Interviewer: The target is a PTS EIIB type-3 domain-containing protein from Microbacterium sp.: MRILVICGAGASSTFVAQRLRSAAAASGVHVEVAAGTEDTLAGITEPVDIVLVGPHLESEFQRIRTVASAHESIAVLLPPDAFEDRDGSRILQLATAARAASVTE

The starting binder is a nanobody, numbered sequentially along its chain: QVQLQESGGGLVQAGGSLRLSCVASGRDFSRDIMVWFRQAPGKERKFVAAILGTETLYAESVKGRFTISRDNAKNTVHLQMNSLKPEDTAVYYCHSEDLRRYGHYWGKGTQVTVSS

Folding the sequences together gives this model.
């Protein structure tokens, strides 16, 4: 499963990406996680299954979802308390659930 | 009311060291992501290092040479820069991300110049 994390201009997406890798390793889930910006999403050339969108980008989420759909990627808006998930297990579960839902449809 | 104030910049010879400080005021910054960025003349502002609680991140170009740390009692973040190179010459900016209120705050920057 390939995941792109985007959170504004700060370093927050990189912290989320590290937490996801740790949670995946602990759970035996195989993930490839990259941190980036909206520009990263617009310029992707490799398949991305899930785009995790930081909660502070909520006002931009529909536009981000449209761009993600053009790349056959599922956009998921993270909950407002996403950064309180220190081990990344809740965020990983959100990504896994979104991927599972798309496969069964 | 929120202010970030950098200090510790200056002129140093290649191989030398500097310690940058950023004092934050106006509220508690202990839950913020605190970040150092740098901007060389004519270039875009680039990420250097970040700290969230005890978690740290570094740009590949500074790993092993720079160390970010924080003192929450003083609302201060530091960047220890060792083994400085001419390509480290830039204005260094302190930046904070308020994860609860989604605010971004910038300092005015401090010049670091590394001569060969």
């Amino acid at each position: 499963m390939r995941i792109l994390v985007i959170c504004g201009a700060g370093a927050s997406s990189t912290f989320v990406a590290q937490r996801l890798r740790s949670a995946a390793a602990a759970s035996g889930v195989h993930v490839e996680v990259a941190a980036g910006t909206e520009d990263t999403l617009a310029g992707i050339t490799e398949p991305v299954d899930i785009v995790l969108v930081g909660p502070h980008l909520e006002s931009e989420f529909q536009r981000i979802r449209t761009v993600a759909s053009a790349h056959e990627s599922i956009a998921v808006l993270l909950p407002p308390d996403a950064f309180e998930d220190r081990d990344g297990s809740r965020i990983l579960q959100l990504a896994t659930a979104a991927r599972a839902a798309s496969v069964t449809e | 009311q929120v202010q970030l104030q950098e200090s510790g910049g200056g002129l140093v010879q290649a191989g030398g060291s500097l310690r940058l400080s950023c004092v934050a005021s106006g509220r508690d910054f202990s839950r913020d992501i605190m970040v150092w960025f740098r901007q060389a003349p004519g270039k875009e502002r680039k990420f250097v290092a970040a700290i969230l609680g005890t978690e740290t991140l570094y740009a590949e170009s500074v790993k092993g040479r720079f160390t970010i740390s924080r003192d929450n009692a003083k609302n201060t973040v530091h960047l220890q820069m060792n083994s400085l190179k001419p390509e480290d010459t830039a204005v260094y900016y302190c930046h904070s991300e308020d994860l609860r209120r989604y605010g971004h705050y910038w300092g005015k920057g401090t010049q670091v110049t590394v001569s060969s």

What does the site look like?

Designer: The target presents a helix carrying Ala11, Ser12, Thr14, Phe15, Gln18 and Arg19, with His56 and Phe83 nearby. The binder's Ile33, Ala50, Leu52, Glu55 and Leu57 gather around target Phe15, while CDR3 reaches target Gly10, Ala11, Pro55, His56 and Phe83. All structures and outcomes here are model predictions, untested by experiment.

Interviewer: Each trial edits the reference, the best binder so far. Is I51M, in CDR2, better, worse or a tie?

Designer: A predicted tie. Isoleucine and methionine both only graze target Phe15, so the exchange probably matters little.

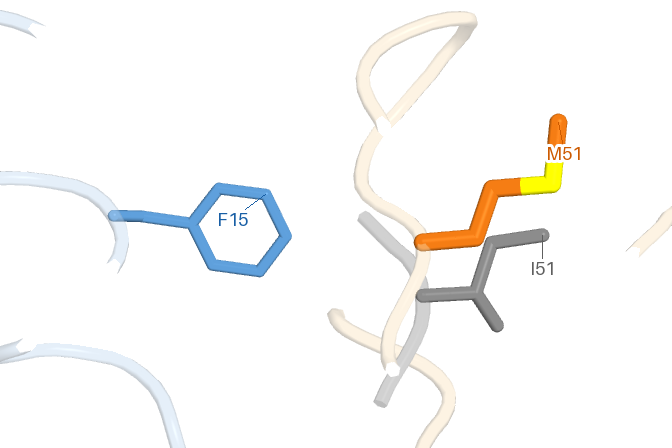
I51M beside target Phe15, with the old side chain gray, the new one orange and the target blue. In every panel, a dashed line is a polar contact in that particular model; the text follows the consensus of the predictions, so the two can differ.

Interviewer: Would you call T56N, also in CDR2, beneficial, detrimental or neutral?

Designer: Neutral in the model. Either small polar residue sits at the fringe of target Phe15 and Gln18.

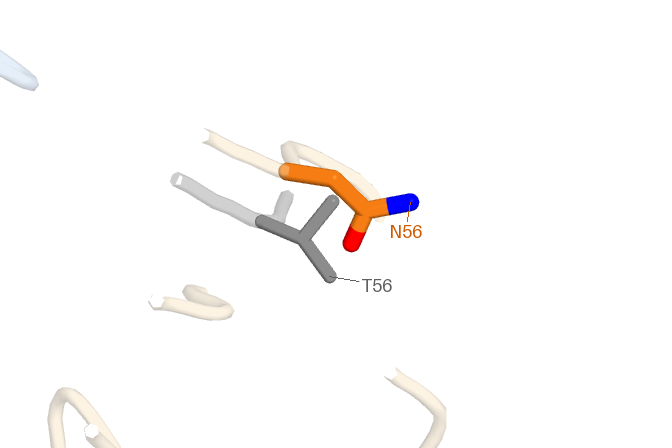
T56N, with no target residue close enough to be drawn.

Interviewer: Does L52F with L57N, both in CDR2, make a stronger or weaker binder?

Designer: Neither; it is predicted to be about level. Phe52 keeps leucine's contact with target Phe15 and reaches Phe83. Asn57 still lies against target Thr14, Phe15 and Gln18, adding a hydrogen bond to Thr14. The new contacts bring no net gain.

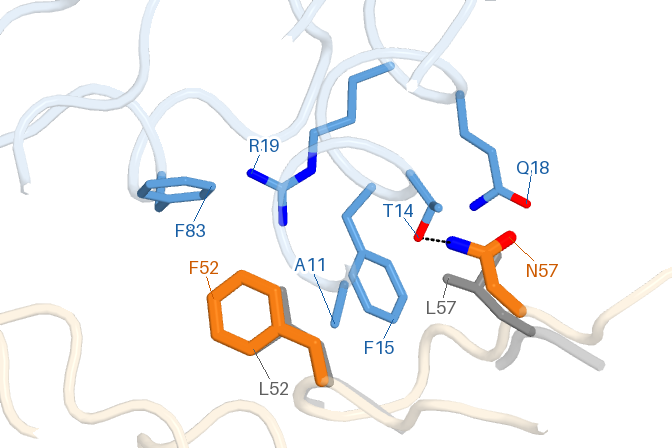
L52F and L57N with target Ala11, Thr14, Phe15, Gln18, Arg19 and Phe83.

Interviewer: Does L52K bind more tightly?

Designer: No, predicted binding is weaker. Leucine rests against target Phe15, whereas the lysine variant has no reliable placement. A positive charge plausibly sits badly beside that ring and target Arg19.

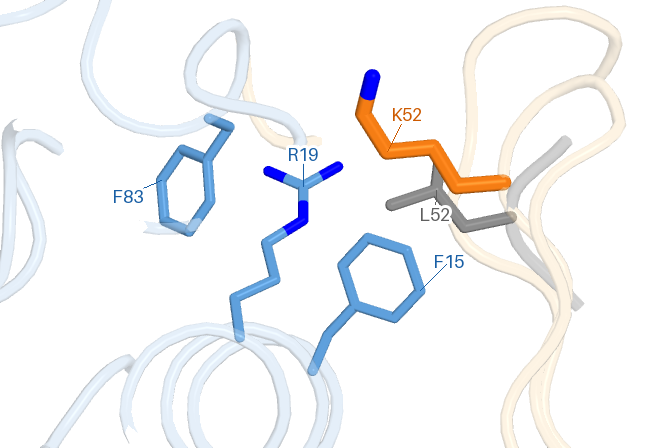
L52K with target Phe15, Arg19 and Phe83.

Interviewer: How would you tag L57T?

Designer: Better, by prediction, and it becomes the reference. Threonine keeps leucine's contacts with target Thr14, Phe15 and Gln18 and hydrogen-bonds to Thr14. Binder Phe47 now meets target Ala11 and Thr14, and binder Glu55 bonds to Gln18, though binder Ile33 loses Ala11. Asparagine also bonded to Thr14, so threonine's compact shape may matter too.

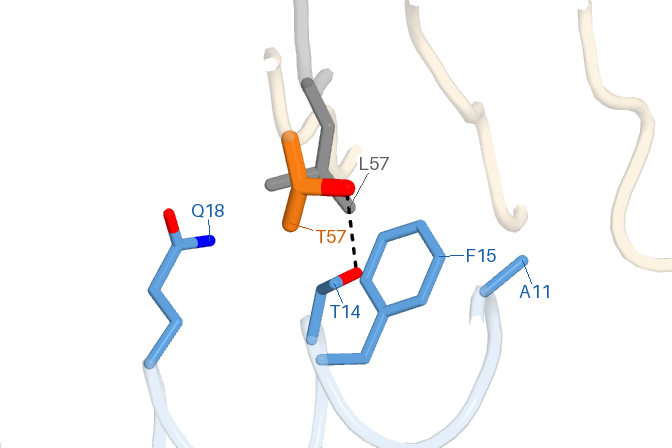
L57T with target Ala11, Thr14, Phe15 and Gln18.

Interviewer: Which label fits Y102G, in CDR3?

Designer: Detrimental, the model says. Tyrosine leans against target His56, which glycine hardly reaches. New hydrogen bonds, from binder Glu97 to target Ser12 and from binder Leu99's backbone to target His56, apparently cannot make up for the ring.

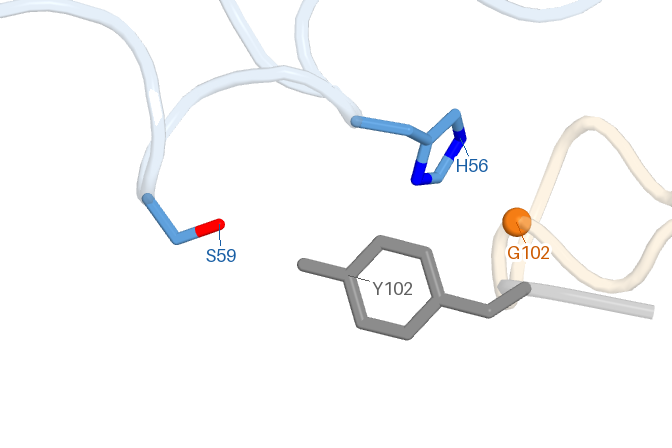
Y102G with target His56 and Ser59.

Interviewer: Is T56H stronger or weaker?

Designer: Its expected binding is on par. In the reference, binder Thr56's backbone hydrogen-bonds to target Gln18; histidine only skims Phe15 and Gln18. Binder Glu55 also loses its bond to Gln18, at no evident cost.

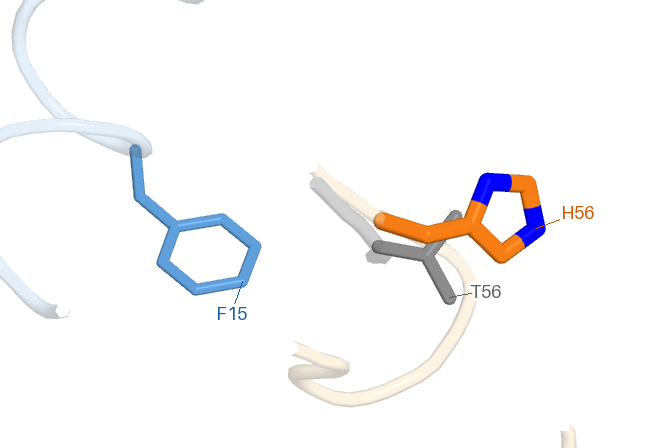
T56H with target Phe15.

Interviewer: Does E55T, in CDR2, tighten binding?

Designer: No, predicted binding is far weaker. Glutamate lies against target Phe15, hydrogen-bonds to Gln18 and forms a salt bridge with Arg19. With short, uncharged threonine, the model cannot settle on a binding arrangement.

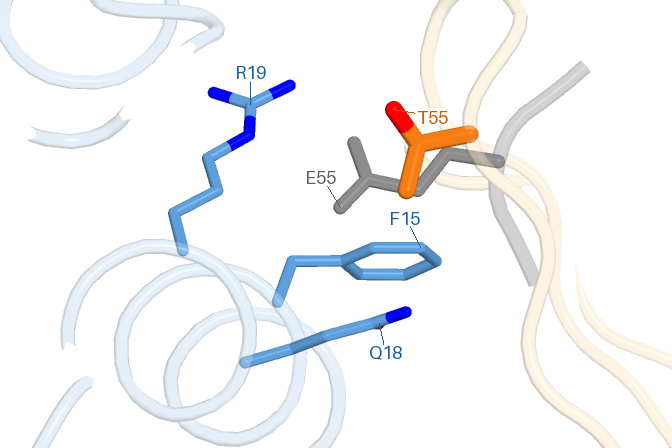
E55T with target Phe15, Gln18 and Arg19.

Interviewer: Better, worse or a tie for I51V with T56H?

Designer: Better in the model, and both edits enter the reference. Valine brushes target Phe15 as isoleucine did, histidine retains the backbone bond to target Gln18, and binder Glu55 loses its own bond to Gln18. These contacts don't explain the gain. T56H alone tied, but valine is untried alone, so the credit stays with the pair.

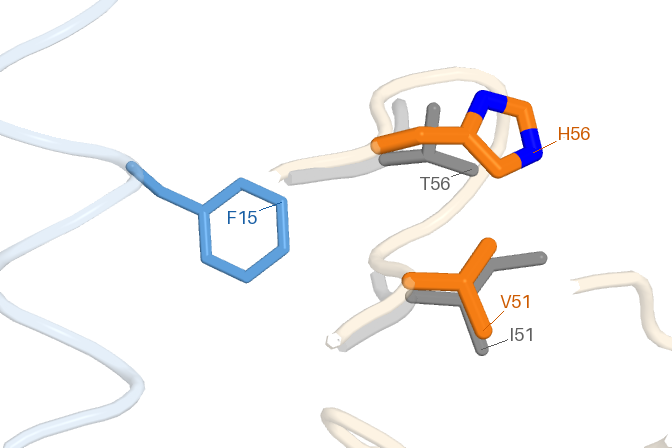
I51V and T56H with target Phe15.

Interviewer: What label does E97L, in CDR3, get?

Designer: Strongly detrimental, as computed. Glutamate has only light contact with target Ala11, Ser12 and His56. Leucine just grazes Ser12, and binder Tyr102 loses target Pro55. That seems little for so large a drop; perhaps the pocket needs a polar group, or glutamate helps shape CDR3.

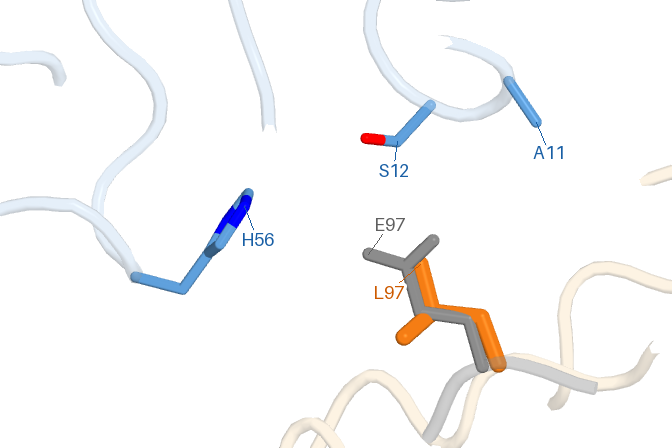
E97L with target Ala11, Ser12 and His56.

Interviewer: Is V35A, in CDR1, stronger or weaker?

Designer: Predicted stronger, so it joins the reference. Valine presses against target Ala11, while alanine scarcely meets it. Binder Phe37 now contacts Ala11, and binder Glu97 hydrogen-bonds to target Ser12. Trimming the side chain may let the helix settle closer.

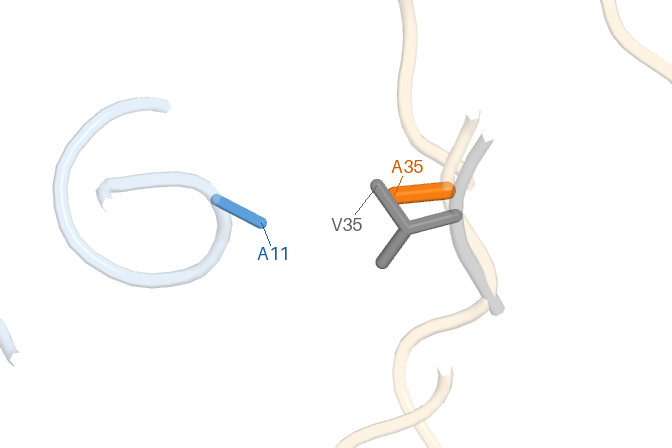
V35A with target Ala11.

Interviewer: Does E55M bind more tightly?

Designer: No, modelled binding is much weaker. Methionine touches target Phe15 and Arg19 but cannot reproduce glutamate's salt bridge. Since both threonine and this longer residue fare badly, the negative charge is probably what counts.

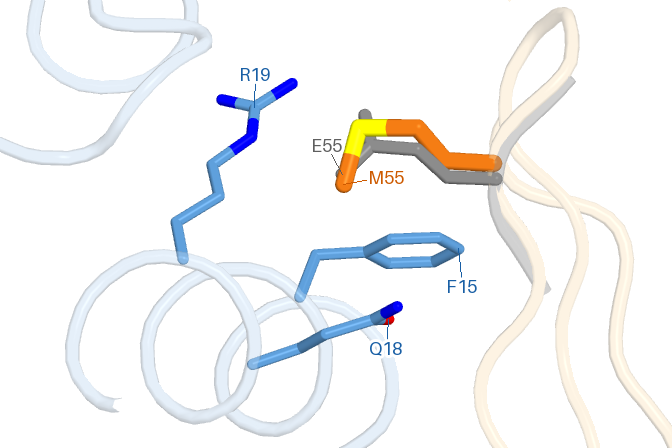
E55M with target Phe15, Gln18 and Arg19.

Interviewer: What tag goes on T57H?

Designer: Far worse, by prediction. Histidine keeps target Phe15 and Gln18 but gives up both the contact and the hydrogen bond with Thr14. Binder Phe47 also loses target Ala11, suggesting that the ring props the surfaces apart.

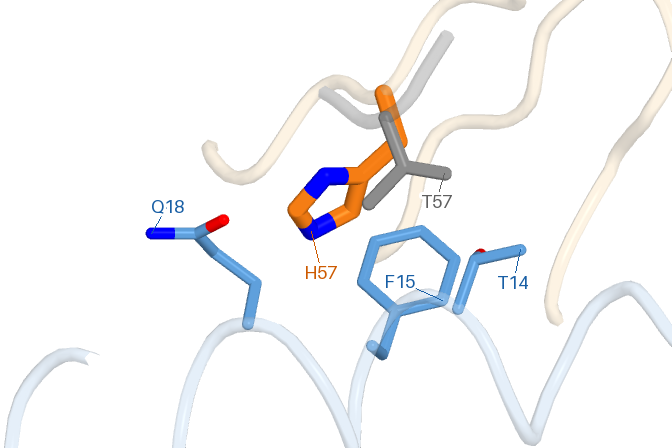
T57H with target Thr14, Phe15 and Gln18.

Interviewer: Is L99A, in CDR3, beneficial, detrimental or neutral?

Designer: Detrimental in the model. Both residues contact target Phe83, but alanine presumably covers less of that hydrophobic ring.

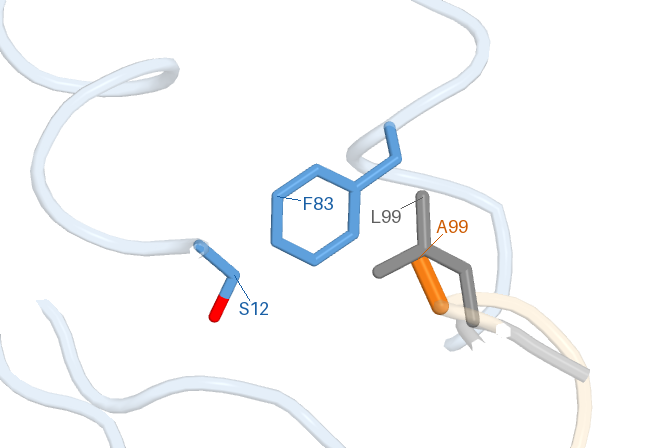
L99A with target Ser12 and Phe83.

Interviewer: Stronger or weaker for E55S with T57F?

Designer: Far weaker is the prediction, and no dependable bound structure emerges. The edits remove the acid paired with target Arg19 and the hydroxyl suited to target Thr14. Earlier trials make both suspect, but their shares cannot be separated.

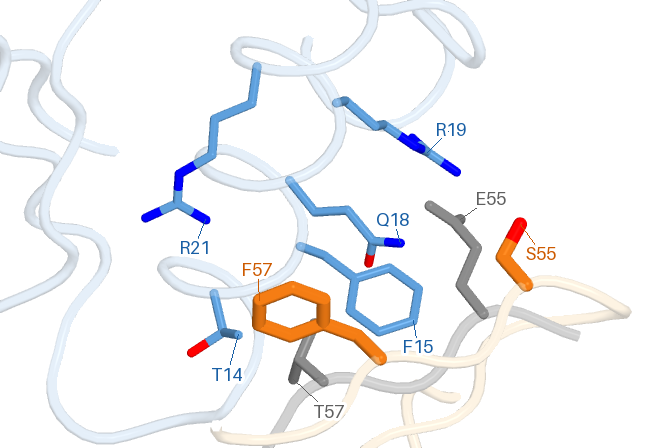
E55S and T57F with target Thr14, Phe15, Gln18, Arg19 and Arg21.

Interviewer: Does A50V with T57I, both in CDR2, give tighter binding?

Designer: No, expected binding falls sharply. Valine still meets target Phe15, and isoleucine keeps threonine's neighbours without the hydrogen bond to target Thr14. Binder His95 gains target Ala9, while binder Phe47 loses Ala11. Extra bulk at either position, or the lost bond, could be responsible.

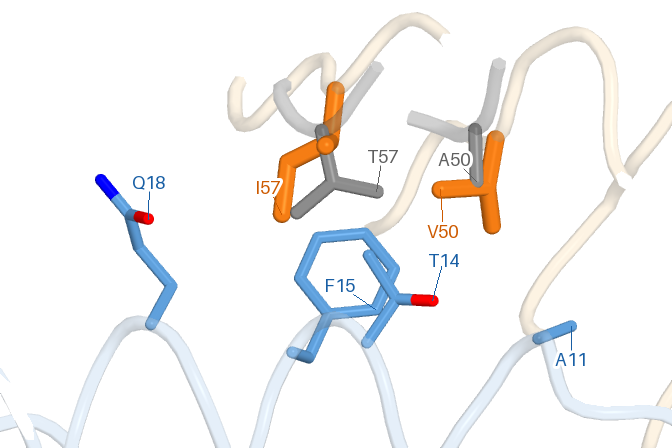
A50V and T57I with target Ala11, Thr14, Phe15 and Gln18.

Interviewer: How do you tag V51I with G53R, in CDR2?

Designer: A computed tie. Position 51 remains marginal to target Phe15. Gly53 has no consistent target contact, and arginine brings a like charge near target Arg86, yet the pair shows no net penalty.

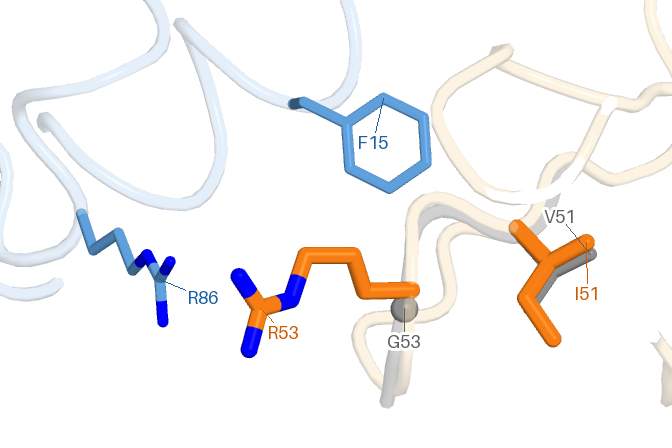
V51I and G53R with target Phe15 and Arg86.

Interviewer: And the label for L52M?

Designer: Neutral, as predicted. Methionine preserves leucine's contact with target Phe15 and extends to Phe83. Like phenylalanine earlier, it suggests room for different hydrophobic shapes here.

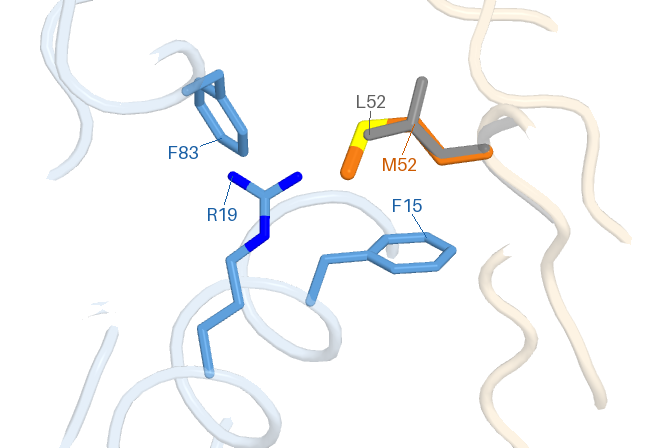
L52M with target Phe15, Arg19 and Phe83.

Interviewer: Which design comes out best overall?

Designer: The one carrying V35A, I51V, T56H and L57T. It is predicted to be far better than the start, with moderate confidence in its interface: QVQLQESGGGLVQAGGSLRLSCVASGRDFSRDIMAWFRQAPGKERKFVAAVLGTEHTYAESVKGRFTISRDNAKNTVHLQMNSLKPEDTAVYYCHSEDLRRYGHYWGKGTQVTVSS

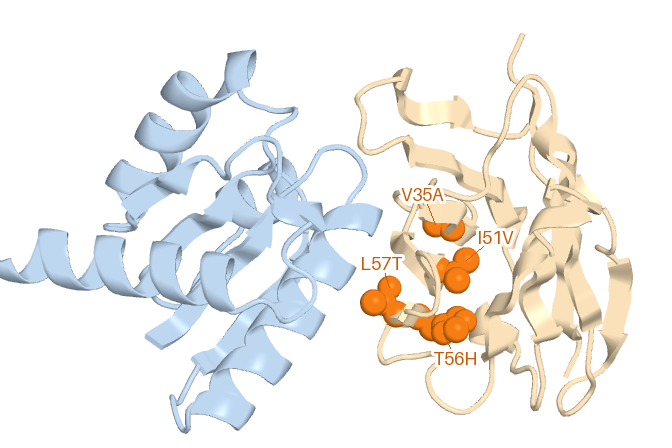
The final complex, with the target pale blue, the binder pale orange and side chains that differ from the start as orange spheres.

Interviewer: What does this target want from a binder?

Designer: The predictions favor hydrophobic cover for target Phe15, supplied by binder Ile33, Ala50 and Leu52, with methionine also tolerated at 52. Alongside it they favor glutamate at binder 55 to pair with target Arg19, and compact threonine at 57 to hydrogen-bond with target Thr14. Small alanine suits binder 35, apparently letting framework Phe37 join Phe47 against target Ala11. In CDR3, they favor Glu97 by target Ser12, Leu99 against target Phe83, and keeping Tyr102. Binder positions 51 and 56 tolerate variation, with valine and histidine favored as a pair.

The predictions argue against lysine at binder 52, removing the acid at 55 or 97, bulky rings at 57, and cutting back the side chains at 99 or 102.